Biochemist: The target is a bacterial polymerase nucleotidyl transferase domain-containing protein: MNQSVAAKKELSSLTSSEREAVQEFARVLRERFGRMVREIILFGSRARGQGDRESDIDILIVMTNLSWEIKRTISELAAVENMKHGVLISTVRYNSATWENPVIKASPFGTAVREQGIWL

The starting binder is an antibody Fv: VH: QVQLVQSGAEVKKPGASVKVSCKASGYTFTYDFINWMRQAPGQGLEWMGWIHTEFGITTYADKFQGRVTFTLDTSISTAYMELSRLRSDDTAVYYCAREKYDPDIRTRILIWGQGTLVTVSS VL: DVVMTQSPLSLPVTLGQPASISCRSSQSLRPRSFWSKLHWYLQKPGQSPQLLIYEISNRASGVPDRFSGSGSGTDFTLKISRVEAEDVGVYYCMQDQPDLITFGQGTKLEIK

Here is the predicted structure of the unmutated complex.
């Protein structure tokens, strides 16, 4: 609740429709996967307050487990939001062991997401 | 209303195994987690892990890794916890709990079964 | 692992007086993720635990407003403004992470 309200205020780079889609996507992921969802993070240009309406909305999803079926389901849920709201959600998925790996943490991607990302 | 009904009390000797059942009624075993906890006499609550009822994926607390197994029989909406190589300090009430998303408060809550006393004595 | 430490472990209280229970975590529960999931449960004598406070400060359905929760980071508090007889039981804080649930040791509240 409290973090979700703060995330709404930090999403100023998104249109109203894009913000609704992103928040609904996060809710649907948590409803479908529950505690298997470790983190949902907006990153990339939209998280930095840059990018335009034609830029992808980049979302990292950290899962306790990833299988082909789980990845497919996440992609299908994103596609539903994209069609429903006319937006361009793009997902990156990591399992938690990979995301917490020291080499990945120190990578340009790992540091950028942790420094500039917006948690959903 | 949703109820979790656990199997009856058990008495075991050290070295044996125990399998506790947890039968759900009032909902379909999908998109949920069953958590397992225990409580030794006069002691606090201890989490043992969870199983996802759709995907069968499990997480076991480190203390129980290698001794505990969670399984499902979705045809009868029943979860099982089996603890092997029992010791006297495994004497406890074992609880299953459904981890349910509550849409009114937008969080997941635990709905607990009645508990199963497992006594391990030589 | 996250360790949750409650104090006091035994809390004798006179009816009508306030009560306060502290819960401290070994790691911060306010990272950039959706991890501020600290809950309070009450286990009344002979019963299974029941949710009292969720996400630090929100009362569960049917919980009287004399119960309140607060805290951030590593320090969390449950308060009862005026203790009643039905408040007897063991209070647990619980941290809730995707792959780890940890309970405090419990605080036994008794009427003296």
């Amino acid at each position: 609740m409290n973090q979700s309200v703060a995330a709404k205020k930090e999403l100023s780079s998104l249109t109203s429709s894009e913000r609704e889609a992103v928040q609904e996507f996060a809710r649907v992921l948590r409803e479908r996967f529950g505690r298997m969802v470790r983190e949902i993070i907006l990153f990339g240009s939209r998280a930095r307050g840059q990018g335009d309406r034609e830029s992808d909305i980049d979302i990292l999803i950290v899962m306790t487990n990833l299988s082909w079926e789980i990845k497919r389901t996440i992609s299908e849920l994103a596609a539903v939001e994209n069609m429903k709201h006319g937006v361009l959600i793009s997902t990156v998925r990591y399992n938690s062991a990979t995301w917490e790996n020291p080499v990945i943490k120190a990578s340009p991607f790992g540091t950028a997401v942790r420094e500039q990302g917006i948690w959903l | 209303q949703v109820q979790l009904v656990q199997s009856g009390a058990e008495v075991k000797k050290p070295g044996a195994s125990v399998k506790v059942s947890c039968k759900a009624s009032g909902y379909t075993f999908t998109y949920d987690f069953i958590n397992w906890m225990r409580q030794a006499p006069g002691q606090g609550l201890e989490w043992m892990g969870w199983i996802h009822t759709e995907f069968g994926i499990t997480t076991y607390a480190d203390k129980f890794q290698g001794r505990v197994t969670f399984t499902l029989d979705t045809s009868i909406s029943t979860a099982y916890m089996e603890l092997s190589r029992l010791r006297s300090d495994d004497t406890a009430v074992y609880y299953c709990a459904r981890e349910k998303y509550d849409p009114d408060i937008r969080t997941r809550i635990l709905i607990w079964g009645q508990g199963t006393l497992v006594t391990v004595s030589s | 692992d996250v360790v949750m430490t409650q104090s006091p472990l035994s809390l004798p209280v006179t009816l009508g007086q306030p009560a306060s229970i502290s819960c401290r975590s070994s790691q911060s529960l306010r990272p950039r993720s959706f991890w501020s999931k600290l809950h309070w449960y009450l286990q009344k004598p002979g019963q299974s635990p029941q949710l009292l406070i969720y996400e630090i400060s929100n009362r569960a359905s049917g919980v009287p407003d004399r119960f309140s929760g607060s805290g951030s980071g590593t320090d969390f508090t449950l308060k009862i403004s005026r203790v009643e007889a039905e408040d007897v039981g063991v209070y647990y804080c619980m941290q809730d992470q995707p792959d780890l649930i940890t309970f405090g040791q419990g605080t036994k509240l008794e009427i003296k």

Where do they meet?

Structural biologist: Around the target loop G34 to V37 and its neighboring helices and strand. Target R35 is central, forming salt bridges with HC E99 and LC D96. HC and LC mark the binder's heavy and light chains, unprefixed residues are the target's, and numbering is sequential along each chain. All structures and outcomes here are predicted rather than measured, so real binding may differ.

Biochemist: What do HC I57V and HC E99D do together?

Structural biologist: HC I57 rests against N65, and HC E99 pairs with R35. The mutant ranks about level with the start, which remains the parent sequence. Valine touches M36 as well as N65, and aspartate keeps the salt bridge, so a shorter acid seems tolerated.

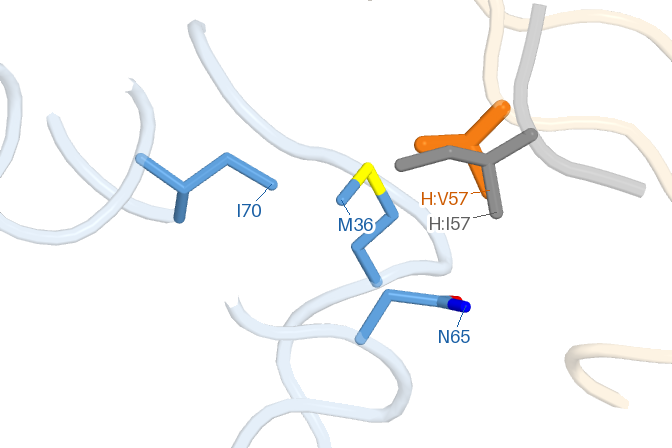
HC I57V beside M36, N65 and I70, with the old side chain gray, the new one orange and target residues blue. Only one of the repeated predictions is pictured each time, with dashes for its possible hydrogen bonds; the description keeps to bonds found in a majority of the models.

Biochemist: And HC Y31H?

Structural biologist: The tyrosine lies against R32. Predicted binding is essentially unchanged, so the parent sequence stays. Histidine keeps that contact, perhaps because either ring can cover the arginine, and HC H52 gains a hydrogen bond to the R32 backbone.

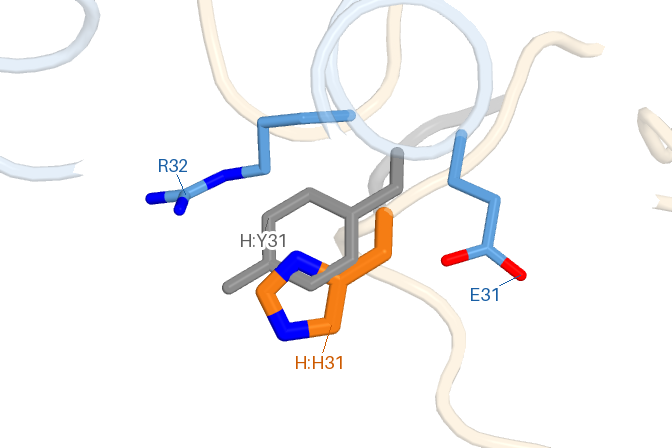
HC Y31H near target E31 and R32.

Biochemist: What about LC S36R?

Structural biologist: The serine only grazes Q3. This mutant ranks much the same and is not kept. Arginine also just brushes Q3, suggesting a peripheral position.

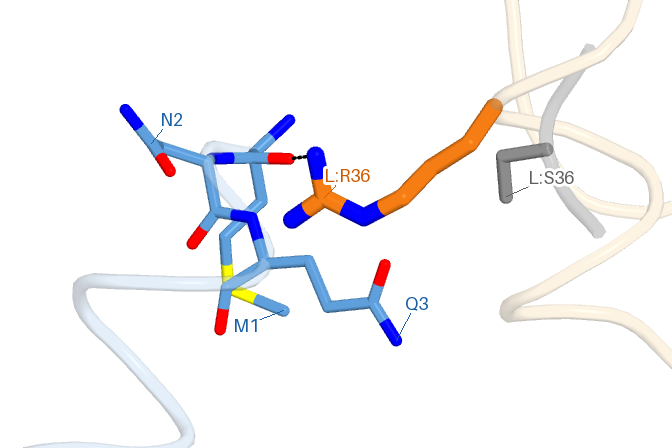
LC S36R near target M1, N2 and Q3, with the old binder overlaid on the new pose.

Biochemist: Suppose HC Y31F accompanies HC I57V?

Structural biologist: The original residues contact R32 and N65, respectively. The pair ranks better and becomes the parent sequence. Phenylalanine still meets R32, so the hydroxyl looks dispensable, while valine adds a hydrophobic contact with M36. Neither substitution appears alone, so the credit cannot be divided.

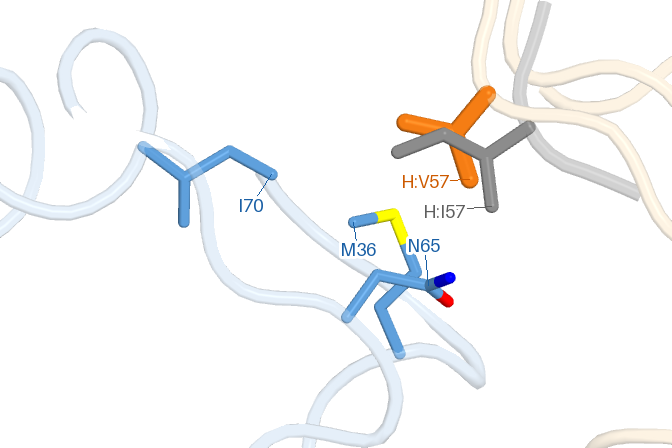
HC I57V with target M36, N65 and I70.

Biochemist: How about HC F55L with HC V57N?

Structural biologist: HC F55 sits against F33, E69 and I70, and HC V57 against M36 and N65. The mutant comes out behind in the prediction. Leucine trades E69 for M36, while asparagine keeps both neighbors. Losing the ring, or placing a polar amide beside methionine, may be responsible.

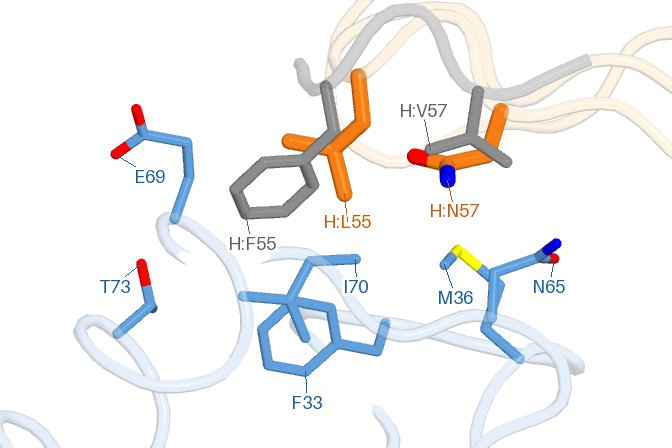
HC F55L and HC V57N among target F33, M36, N65, E69 and I70.

Biochemist: What happens with HC E99N and LC R30S?

Structural biologist: HC E99 forms its salt bridge with R35, whereas LC R30 has no consistent target partner. This is expected to be a far weaker binder. Its placement is too uncertain to describe contacts, but removing the charge opposite R35 is a plausible cause.

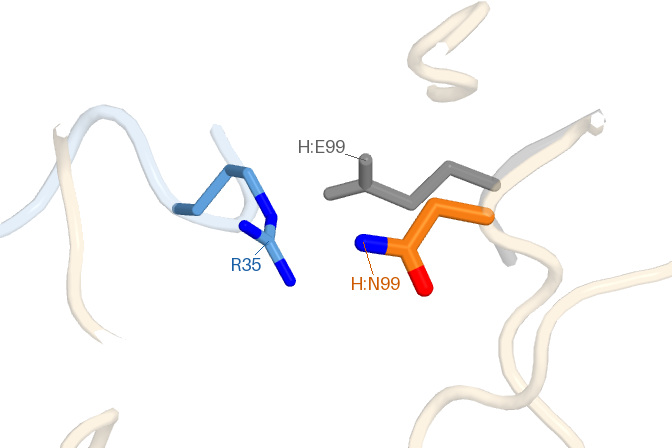
HC E99N and target R35.

Biochemist: And HC F55S with LC P31L?

Structural biologist: The phenylalanine covers F33, E69 and I70; the proline makes no lasting contact. Together the substitutions are predicted to impair binding. Serine merely skims M36, as leucine does Q3. A small polar side chain probably leaves the hydrophobic patch uncovered.

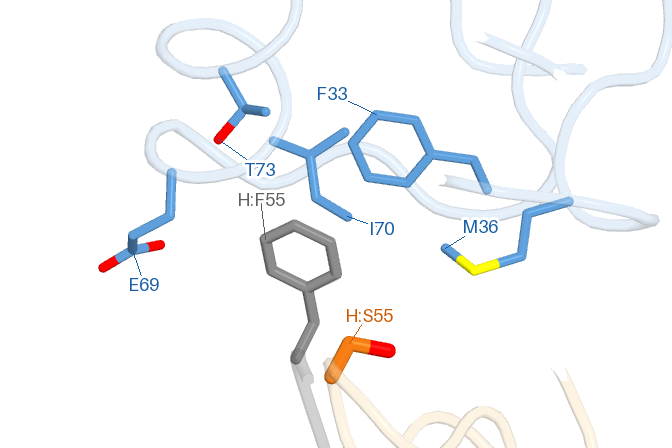
HC F55S near target F33, M36, E69 and I70.

Biochemist: What of HC F55R plus LC F34W?

Structural biologist: HC F55 occupies that same patch, and LC F34 leans on target R30. The mutant is inferior by the score. No reliable arrangement emerges, so blaming either the charge beside hydrophobic residues or the larger ring is conjecture.

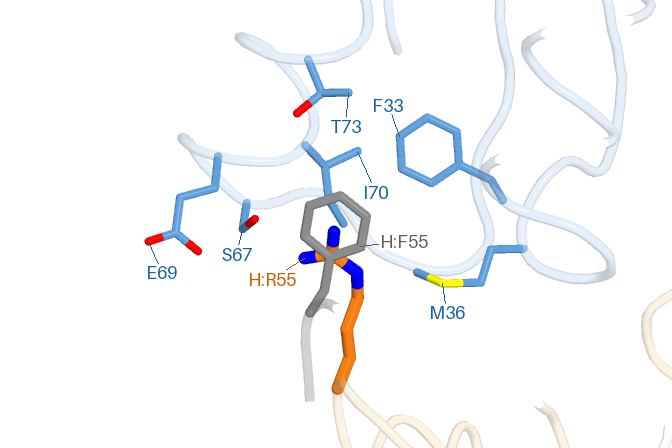
HC F55R with target F33, M36, E69 and I70.

Biochemist: How does HC R108Y with LC R30N fare?

Structural biologist: HC R108 touches G34, while LC R30 lacks a regular partner. The mutant comes out ahead in the prediction, and both substitutions enter the parent sequence. Tyrosine lies against G34 and target R30, hydrogen bonding to the latter's backbone; the asparagine remains unengaged. The new contacts may help, as may shedding positive charge near an arginine-rich site, but neither substitution is isolated.

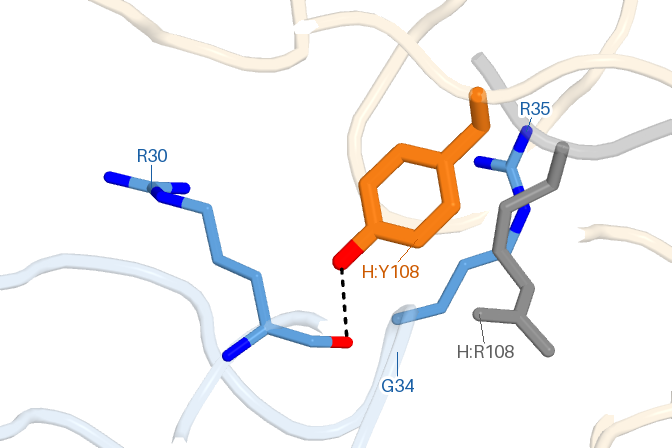
HC R108Y beside target R30, G34 and R35.

Biochemist: And HC F55M with LC R32Y?

Structural biologist: HC F55 now contacts F33, M36, E69 and I70. LC R32 rests on W119 and hydrogen bonds to the R114 backbone. The mutant ranks far worse. Methionine retains only F33 and M36, tyrosine hardly reaches W119, and the salt bridge between LC D99 and R38 disappears. Both edges of the interface seem to loosen.

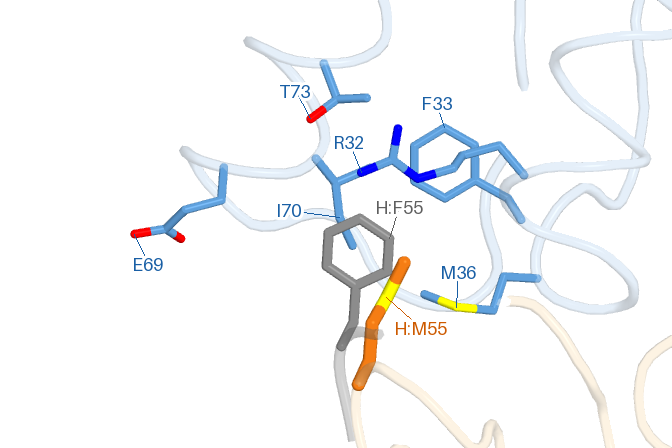
HC F55M among target F33, M36, E69 and I70.

Biochemist: What does LC F34W do alone?

Structural biologist: The phenylalanine lies against target R30. Replacing it is predicted to impair binding greatly. Tryptophan still meets that arginine, but HC Y108 loses its contacts there, and HC F55 loses M36. The bulkier ring may crowd its surroundings.

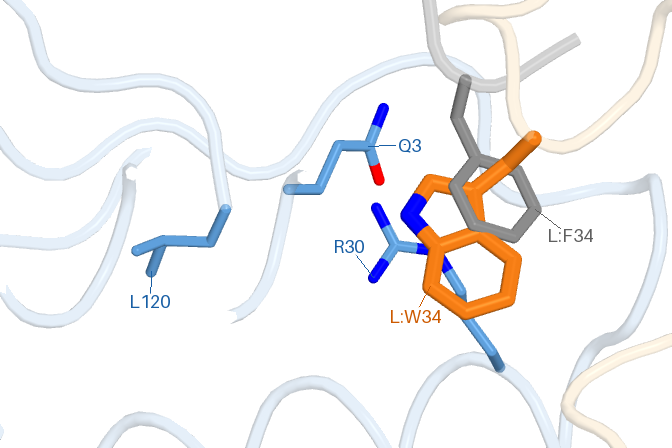
LC F34W near target Q3, R30 and L120.

Biochemist: And HC F33I?

Structural biologist: In the current parent sequence, this ring touches G34. The mutant is superior by the score and is carried forward. Isoleucine reaches both G34 and R35. The HC Y108 hydrogen bond moves from the backbone of target R30 to that of G34, while LC S33 and the LC F34 backbone gain hydrogen bonds to E39. The smaller side chain may let both chains settle more snugly.

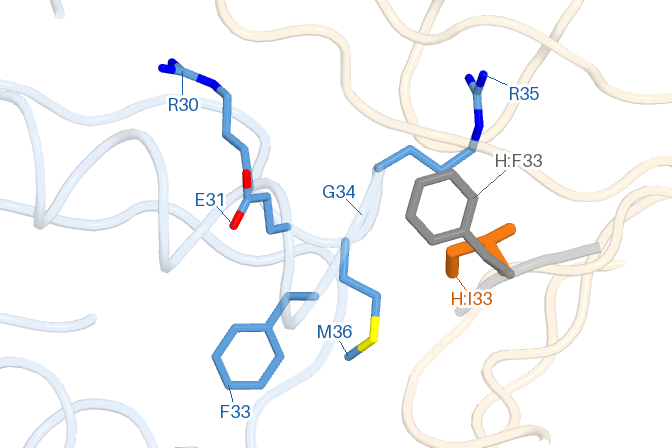
HC F33I beside target F33, G34, R35 and M36.

Biochemist: What about HC Y101W?

Structural biologist: The tyrosine spans R27, R30 and E31 on a target helix. The mutant ranks worse. Tryptophan loses target R30, HC P103 parts from R27, and the HC Y108 hydrogen bond shifts back. The larger ring apparently fits this helix less well.

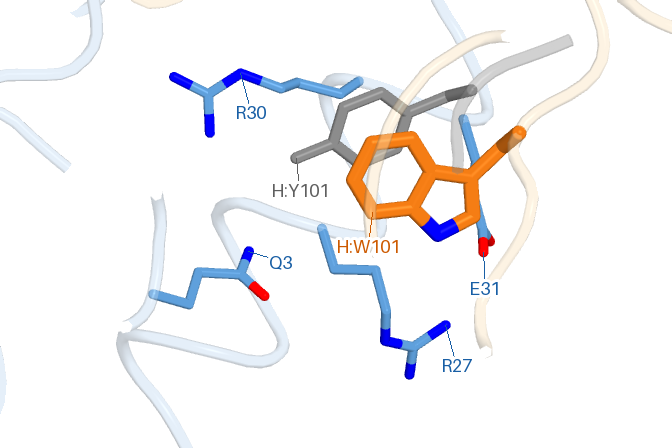
HC Y101W with target R27, R30 and E31.

Biochemist: Suppose HC E99R comes with LC S33D?

Structural biologist: HC E99 holds both the side chain and backbone of R35, and LC S33 hydrogen bonds to E39. The mutant comes out far behind in the prediction. Arginine puts positive charge beside R35, and aspartate leaves E39, only brushing Q3. Repulsion at either position could contribute.

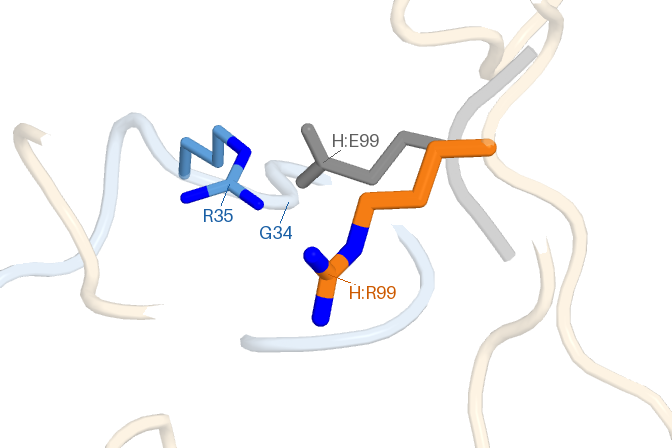
HC E99R near target G34 and R35.

Biochemist: How does HC W50R compare?

Structural biologist: The tryptophan lies against R35 and M36. A much weaker binder is expected. Arginine keeps R35 but loses M36, and HC I33 also loses R35. A flexible cation probably cannot replace a broad aromatic face beside a target arginine.

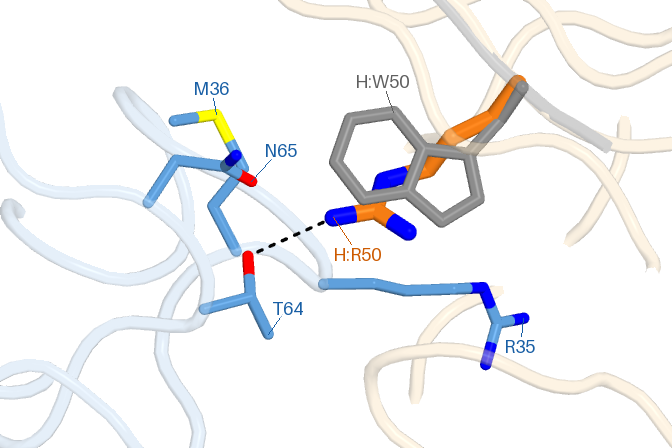
HC W50R beside target R35, M36, T64 and N65.

Biochemist: And HC Y101V with LC S33G?

Structural biologist: The tyrosine covers target R27, R30 and E31, and the serine bonds to E39. This mutant is greatly inferior by the score. Valine reaches only E31, glycine makes no stable contact, and the hydrogen bonds from LC F34 to E39 and LC W35 to R38 vanish. Reduced helix coverage and a floppier loop may both matter.

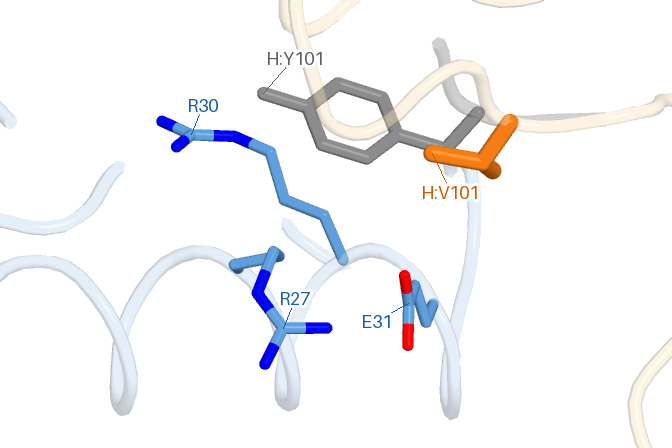
HC Y101V with target R27, R30 and E31.

Biochemist: Which design ranks best overall?

Structural biologist: The one carrying HC Y31F, HC F33I, HC I57V, HC R108Y and LC R30N. It ranks far better than the start, with a confidently predicted interface: VH: QVQLVQSGAEVKKPGASVKVSCKASGYTFTFDIINWMRQAPGQGLEWMGWIHTEFGVTTYADKFQGRVTFTLDTSISTAYMELSRLRSDDTAVYYCAREKYDPDIRTYILIWGQGTLVTVSS VL: DVVMTQSPLSLPVTLGQPASISCRSSQSLNPRSFWSKLHWYLQKPGQSPQLLIYEISNRASGVPDRFSGSGSGTDFTLKISRVEAEDVGVYYCMQDQPDLITFGQGTKLEIK

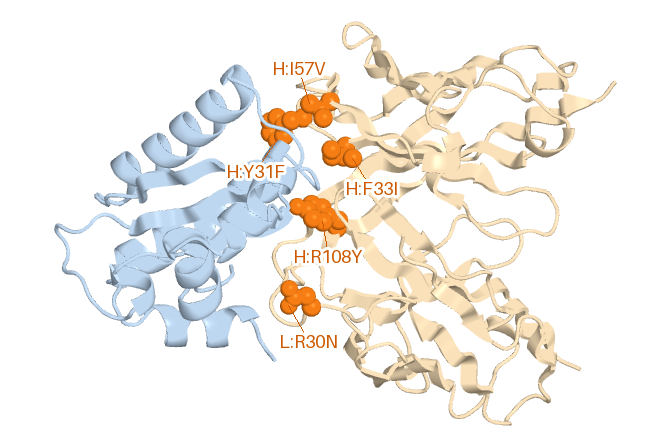
The final complex, with the target pale blue, the binder pale orange and side chains that differ from the start as orange spheres.

Biochemist: So what does this target want from a binder?

Structural biologist: The predictions favor surrounding R35 with acids at HC 99 and LC 96, tryptophan at HC 50 and a compact hydrophobic residue at HC 33. Further acids, HC E54 and LC D99, pair with target R32 and R38. Around this core, they favor phenylalanine at HC 55 over target F33 and I70, tyrosines at HC 101 and HC 108 near target R30, serine at LC 33 for E39, and arginine at LC 32 against W119.

They disfavor positive charge beside R35 and enlarging LC F34 or HC Y101 to tryptophan. Every replacement of HC F55 also ranks worse, though each comes with another substitution.